# Reading a helical binder against a PemK/MazF family toxin

The binder covers a patch of the target that is greasy in the middle and more polar along one edge. The target is a type II toxin-antitoxin system PemK/MazF family toxin, and toxins of this family typically cut RNA. The binder is a 66-residue miniprotein that meets the patch with two helices. Every structure here is computed, and each stated effect on binding comes from a computed score of the interface, not from an experiment.

Target sequence: MAEKSPKISPYVPNQQDIIYIDFNPSVGHEIRKRRPALVLSNQGYSRMTHLVVVAPITHAMNNSLRESGFLIRVNNDKIDGFVNPLQFFTYDFQSHHAEFVSVLDTPSFVRAKQTITDILN

Starting binder sequence: MPDESEEEIRRRMRRRFKLIQIVILRKAIEIVEKLIKKNPGDEEDTEELREQLEELKEHLEEVENQ

Modelled complex:
């Protein structure tokens, strides 16, 4: 167990962390975009796979999507925006330069998980 | 040796998440399409929704081709 430690990054994403991470570009663009995101995957998954599952946090919001009730407001002095649980991504957290920022409050995290669960049911 | 094992684990986990991700992306597309139809008068809001819709469609295509 202790013999299998990562050789690369000291940070392994924890569920409920808010991180910065480099998102892959859109087709026709070659520049990754560094954006805040909510970690949905648990840390054991990340240690085993080197992957993290994240929901992006958007800073600019149109009123129609925000009023839909699917977005979760982030009340954090370091990050001001909305978690979008309708679109999540899986990345290698080292090659996409994941960086810890803060921990999302538990009520907001529970709401994010509930939104995903409601869509699947 | 360990790298191959990690790659096999990653592939299996990506497959399981792929199916869930497709369902959620298709539903998100439906939601954004309805919002565009419901509020056609605000050009800036509609433009942002169209950009979101295009990003979702591109993401769905990417996932389906994995």
């Amino acid at each position: 167990m202790a013999e299998k430690s990562p050789k690369i990054s000291p940070y392994v994403p924890n569920q409920q962390d808010i991180i910065y991470i480099d998102f892959n570009p859109s087709v026709g663009h070659e520049i990754r975009k560094r954006r805040p995101a909510l970690v949905l995957s648990n840390q054991g998954y990340s240690r085993m796979t080197h992957l993290v599952v994240v929901a992006p946090i958007t800073h600019a919001m149109n009123n129609s999507l925000r009023e839909s009730g699917f977005l979760i407001r982030v009340n954090n002095d370091k990050i001001d925006g909305f978690v979008n649980p309708l679109q999540f991504f899986t990345y290698d957290f080292q090659s996409h330069h994941a960086e810890f920022v803060s921990v999302l409050d538990t009520p907001s995290f529970v709401r994010a998980k509930q939104t995903i669960t409601d869509i699947l049911n | 040796m360990p790298d191959e094992s990690e790659e096999e684990i990653r592939r299996r986990m990506r497959r399981r998440f792929k199916l869930i991700q497709i369902v959620i992306l298709r539903k998100a597309i439906e939601i954004v399409e309805k919002l565009i139809k419901k509020n056609p008068g605000d050009e800036e809001d509609t433009e942002e929704l169209r950009e979101q819709l295009e990003e979702l469609k591109e993401h769905l295509e990417e996932v389906e081709n994995q």

In the starting model, the binder's first helix runs across the target's Tyr45, Met48, Leu51 and Val53, then past Phe88, Leu86, Ile119 and Leu120 to Phe70. Its second helix lies over the target's Asn62 to Ser64 and reaches Gln87 and Phe89. Most of the first helix's contacts are hydrophobic, while the second helix adds several hydrogen bonds.

## Along the first helix, from Met48 to Gln87

What happens when two mutations, Ile9 to Val and Leu25 to Pro, enter the first helix together? The double mutant is expected to hurt binding badly, so the starting design remains the best design so far. Before the change, the binder's Ile9 packs against the target's Met48, and its Leu25 against the target's Gln87. Afterwards the model settles on no reliable placement, so the new contacts can't be read. Proline tends to break helices, which makes it the likelier culprit, but the pair was not separated.

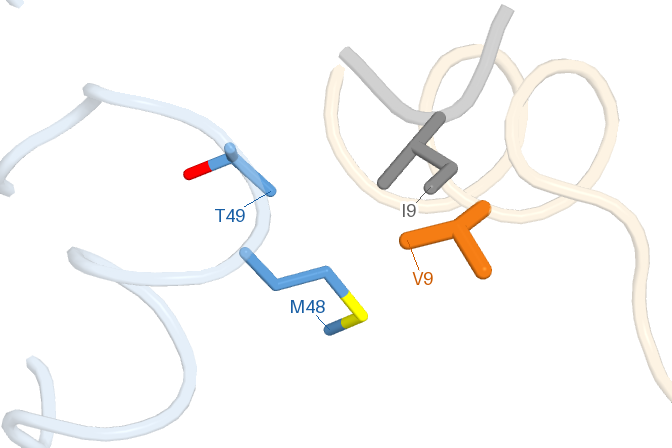
Ile9 to Val, laid onto the earlier design's pose, with the old side chain in gray, the new one in orange and the target's Met48 and Thr49 in blue. Dashes in these pictures mark polar contacts in a single prediction; the text counts only contacts that most of the models share.

## The Leu86 loop

What if Ile24 to Ala, in the first helix, is paired with Gln52 to Phe, in the second? This mutant is expected to help, and both mutations are carried forward. The binder's Ile24 touches the target's Leu86, Phe88 and Leu120; Ala24 keeps only Phe88. Meanwhile Gln52, which had little more than grazed the target, becomes a Phe that packs against the target's Leu65, Leu86 and Gln87. The added aromatic surface may outweigh what Ala24 gives up, though the two effects can't be told apart here.

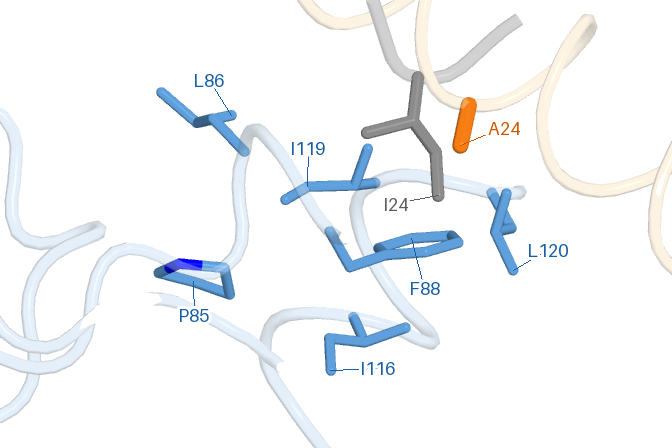
Ile24 to Ala, beside the target's Pro85, Leu86, Phe88, Ile119 and Leu120.

## Along the second helix

Does Glu47 to Ala, in the second helix, matter? It is expected to make little difference, and the best design so far stands. Neither Glu47 nor Ala47 holds a lasting contact with the target. The binder's Asn39 loses a hydrogen bond to the target's Ser64 in this model, yet the prediction hardly moves. Position 47 probably sits too far from the target to count for much.

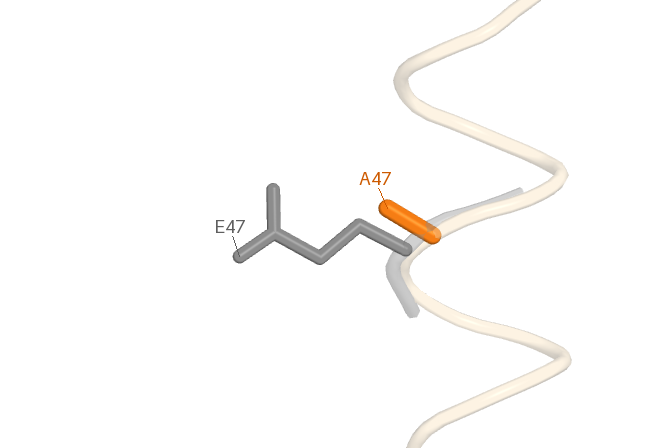
Glu47 to Ala, with no target residue close enough to be drawn.

How does the interface respond to His59 to Asn, near the end of the same helix? This mutation is expected to hurt binding badly and is dropped. The binder's His59 hydrogen-bonds to the target's Gln87 and packs against its Phe89. Asn59 retains only glancing contact with either. Asn is smaller and lacks the aromatic ring, which may be why it can't replace His.

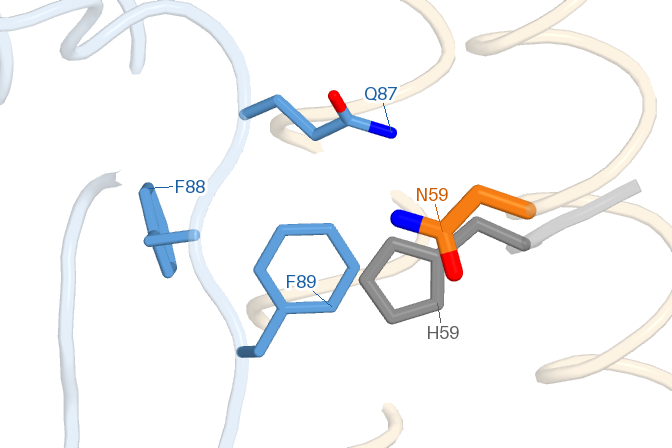
His59 to Asn, near the target's Gln87, Phe88 and Phe89.

What does Glu58 to Ser do, one residue earlier? Predicted binding stays about level, so the mutation isn't kept. The binder's Glu58 packs against the target's Val27, and the shorter Ser58 hardly reaches it. Little seems to depend on that contact.

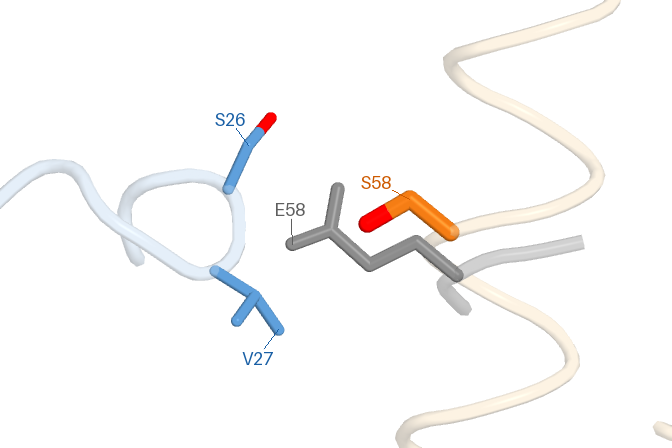
Glu58 to Ser, near the target's Ser26 and Val27.

And if position 58 gets a much larger side chain, through Glu58 to Trp? Again no real change is expected, and the best design so far is kept. Trp58 packs against the target's Ser26 as well as Val27, and the neighbouring Glu55 of the binder picks up hydrogen bonds to the target's Val27 backbone and Gln87. With small and large replacements both landing level, this spot looks tolerant.

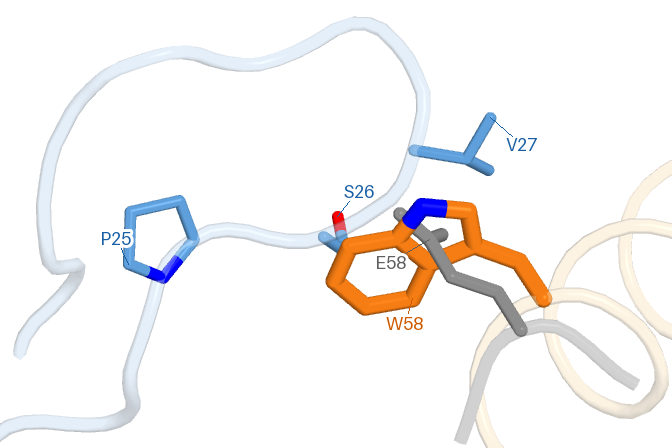
Glu58 to Trp, near the target's Pro25, Ser26 and Val27.

## The later turns of the first helix

Back in the first helix, what does Lys27 to Phe bring? The mutant is expected to hurt, and Lys27 stays. Lys27 packs against the target's Ile119; Phe27 keeps that contact and adds the target's Leu86. Elsewhere, the binder's Phe52 lets go of Leu86, and Arg14 loses its hydrogen bond to the target's Thr49 backbone. Those losses may contribute, but the contacts at position 27 itself don't explain the result.

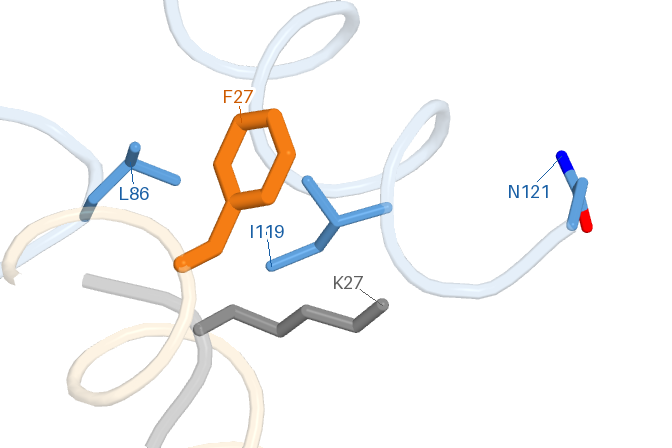
Lys27 to Phe, near the target's Leu86, Ile119 and Asn121.

What if Leu35 to Ala, at the end of the first helix, is combined with His59 to Asn in the second? The pair is expected to hurt badly, and neither mutation is kept. In the best design so far, the binder's Leu35 packs against the target's Leu65 and Ser68, while His59 engages Gln87 and Phe89. The double mutant has no dependable pose to compare. Since His59 to Asn alone is already predicted to be very damaging, this result says little about Leu35.

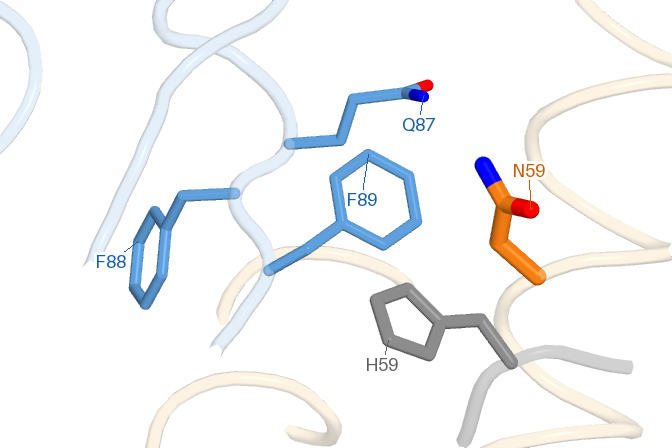
His59 to Asn, from the double mutant, near the target's Gln87, Phe88 and Phe89.

Can Ile31 to Trp make more of the target's Phe70? The mutant is expected to hurt binding badly, so Ile31 remains. Ile31 packs against Phe70; Trp31 does too, and also touches the target's Leu86, Asp118 and Ile119. More contacts do not mean a better prediction here. The large ring may simply be too bulky for the space available.

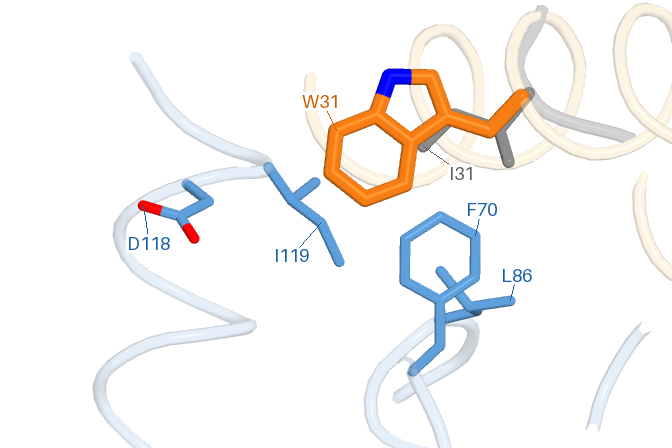
Ile31 to Trp, among the target's Phe70, Leu86, Asp118 and Ile119.

How does Ala24 to Val fare, at the position that had changed from Ile to Ala? It is expected to hurt, and Ala24 stays. Ala24 touches only the target's Phe88, whereas Val24 also packs against Leu86, Ile119 and Leu120. The binder's Glu55 loses its contact with the target's Gln87, but nothing in the contacts clearly accounts for the drop.

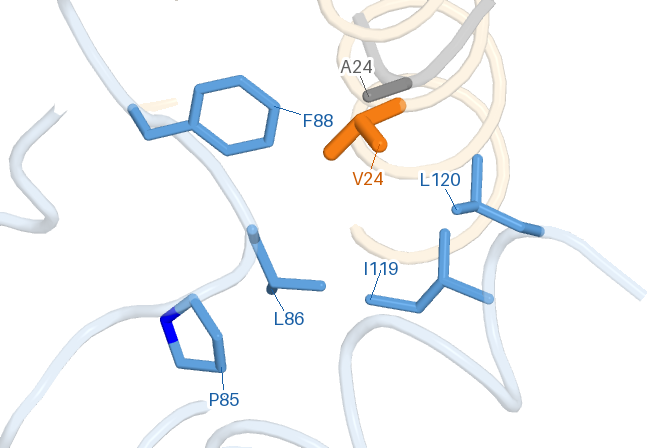
Ala24 to Val, near the target's Pro85, Leu86, Phe88, Ile119 and Leu120.

Is a different aromatic, Ile31 to Tyr, any easier to place beside Phe70? This mutant too is expected to hurt binding badly, and it is set aside. Tyr31 still packs against the target's Phe70, but the binder's Asp45 loses its hydrogen bonds to the target's Ser64. As with Trp, size is a plausible reason.

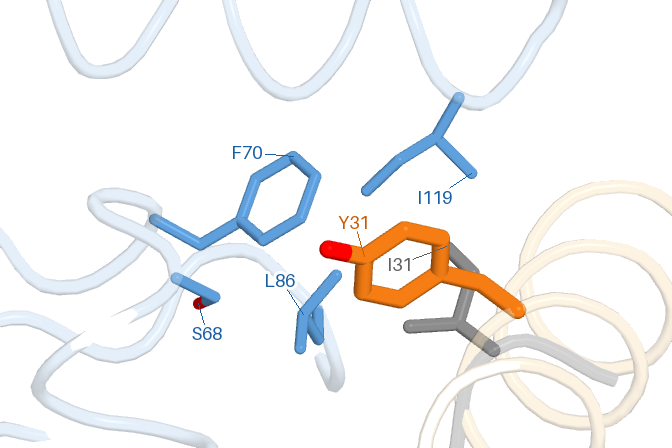
Ile31 to Tyr, near the target's Ser68, Phe70, Leu86 and Ile119.

## The strand face and its neighbours

What follows from Phe17 to Ile, in the first helix over the target's strands? This mutation is expected to help, and it joins the best design so far. The binder's Phe17 packs against the target's Val53 and Phe88; Ile17 keeps Val53 and exchanges Phe88 for Tyr45. The smaller, still hydrophobic side chain may fit this stretch better.

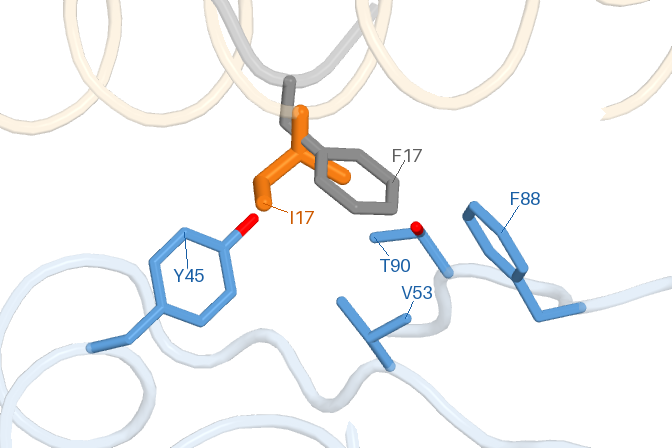
Phe17 to Ile, near the target's Tyr45, Val53, Phe88 and Thr90.

Does Ile31 to Tyr behave differently now that Ile17 is in place? No: it is again expected to hurt binding badly, and Ile31 is retained. Tyr31 packs against the target's Ser68 as well as Phe70, but the extra contact brings no predicted benefit. Bulk remains a reasonable suspect.

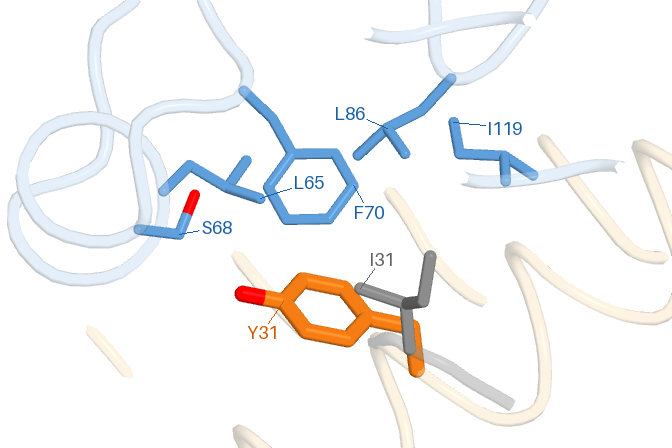
Ile31 to Tyr in the newer design, near the target's Leu65, Ser68, Phe70, Leu86 and Ile119.

What if the polar Gln21 becomes greasy, through Gln21 to Ile? Predicted binding is about the same, so Gln21 stays. The binder's Gln21 packs against the target's Phe88 and hydrogen-bonds to its backbone. Ile21 keeps the packing and gives up the hydrogen bond. Hydrophobic contact with Phe88 may be enough to hold the position level.

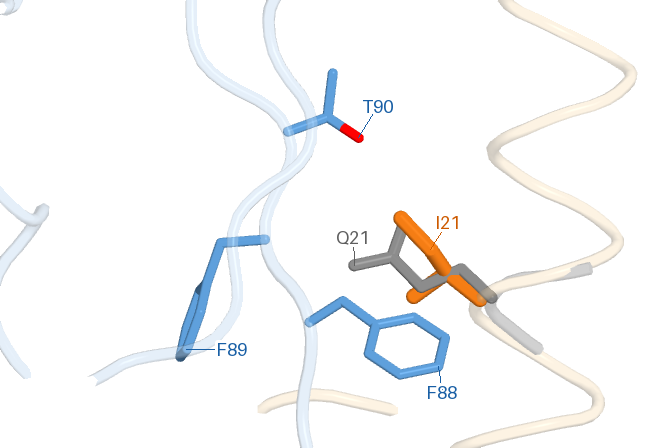
Gln21 to Ile, near the target's Phe88, Phe89 and Thr90.

## From Pro85 to Ser64

What does Ala24 to His do in the middle of the first helix? The mutant is expected to help, and His24 is carried forward. Where Ala24 touched only the target's Phe88, His24 also packs against Leu86, Gln87, Ile119 and Leu120, and its side chain hydrogen-bonds to the backbone of Pro85. Val24 reached many of the same residues without that bond, so His24's polar contact may be what sets it apart, although Val was tried before Ile17 arrived.

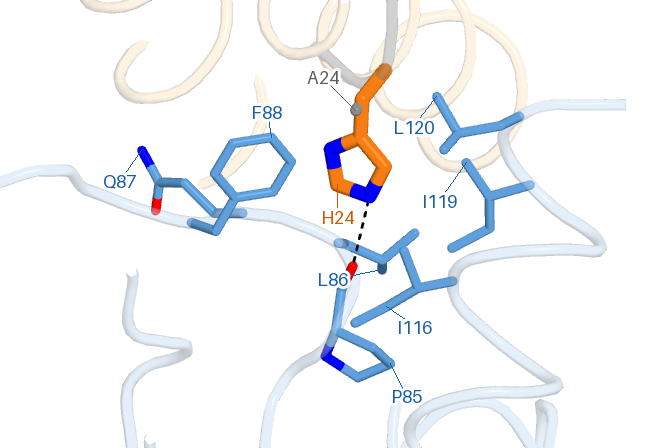
Ala24 to His, among the target's Pro85, Leu86, Gln87, Phe88, Ile119 and Leu120.

Can Asp45 to Ser, at the start of the second helix, hold the polar edge? The prediction barely shifts, and Asp45 is kept. The binder's Asp45 hydrogen-bonds to the target's Ser64, both side chain and backbone. Ser45 preserves those bonds and adds others to Asn62. Both side chains are small and polar, which probably explains why they are interchangeable here.

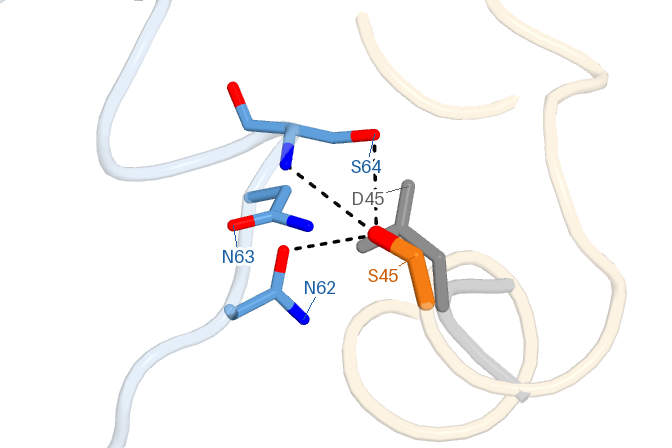
Asp45 to Ser, near the target's Asn62, Asn63 and Ser64.

Does Val32 to Leu, late in the first helix, gain anything from its extra size? No clear change is expected, and Val32 stays. Val32 only brushes the target's Leu86, and Leu32 makes no lasting contact at all. The position probably lies at the margin of the interface.

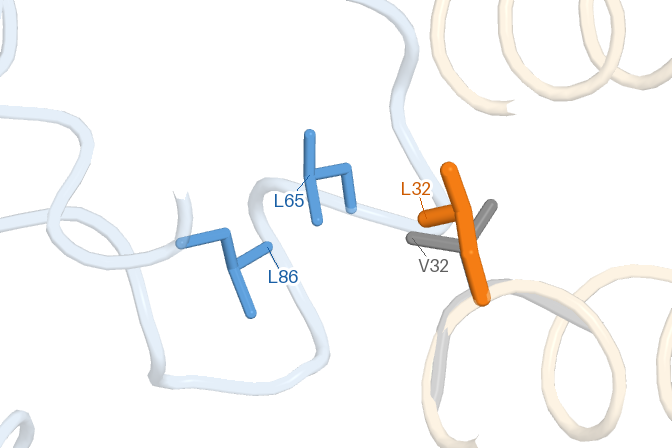
Val32 to Leu, near the target's Leu65 and Leu86.

## The whole interface

The best design overall carries three changes from the start: Phe17 to Ile, Ile24 to His (by way of Ala) and Gln52 to Phe. Together they are expected to help by a large margin over the starting design.

Final binder sequence: MPDESEEEIRRRMRRRIKLIQIVHLRKAIEIVEKLIKKNPGDEEDTEELREFLEELKEHLEEVENQ

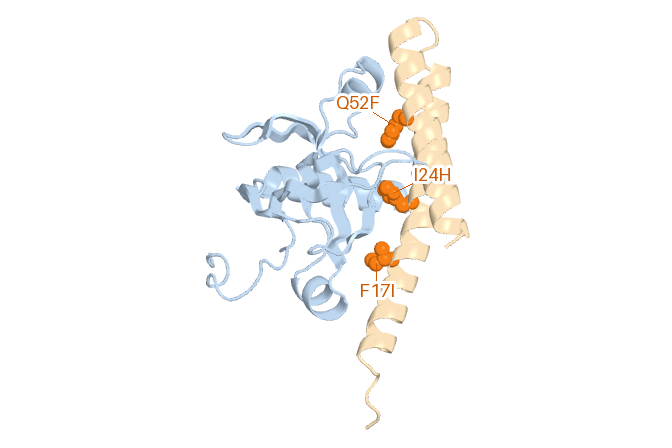
The whole final complex, with the target in pale blue, the binder in pale orange and the side chains that differ from the start as orange spheres.

## What this target wants from a binder

The predictions favor a first helix that stays mostly hydrophobic, with side chains of the right size. At position 17, Ile is favored over Phe beside the target's Tyr45 and Val53. At position 31, keep Ile against Phe70: Trp and Tyr are both predicted to be very damaging, Tyr in two versions of the design. Position 24 favors His, which can pack and also hydrogen-bond to the Pro85 backbone; Val there is predicted to be worse than Ala. At position 27, Lys is favored over Phe.

On the second helix, His59 deserves protection for its contacts with Gln87 and Phe89. An aromatic at position 52 looks promising over Leu65 and Leu86, but it arrived together with Ile24 to Ala, so its own share is unknown. Position 45 appears content with a small polar side chain facing Ser64.

Positions 21, 32, 47 and 58 tolerated the changes tried, so they may leave room for other needs. Avoid proline within the first helix as a sensible precaution, though its one test was paired with another mutation. Above all, don't judge a mutation by the number of residues it touches: Trp31, Val24 and Phe27 all gain contacts and are still expected to hurt.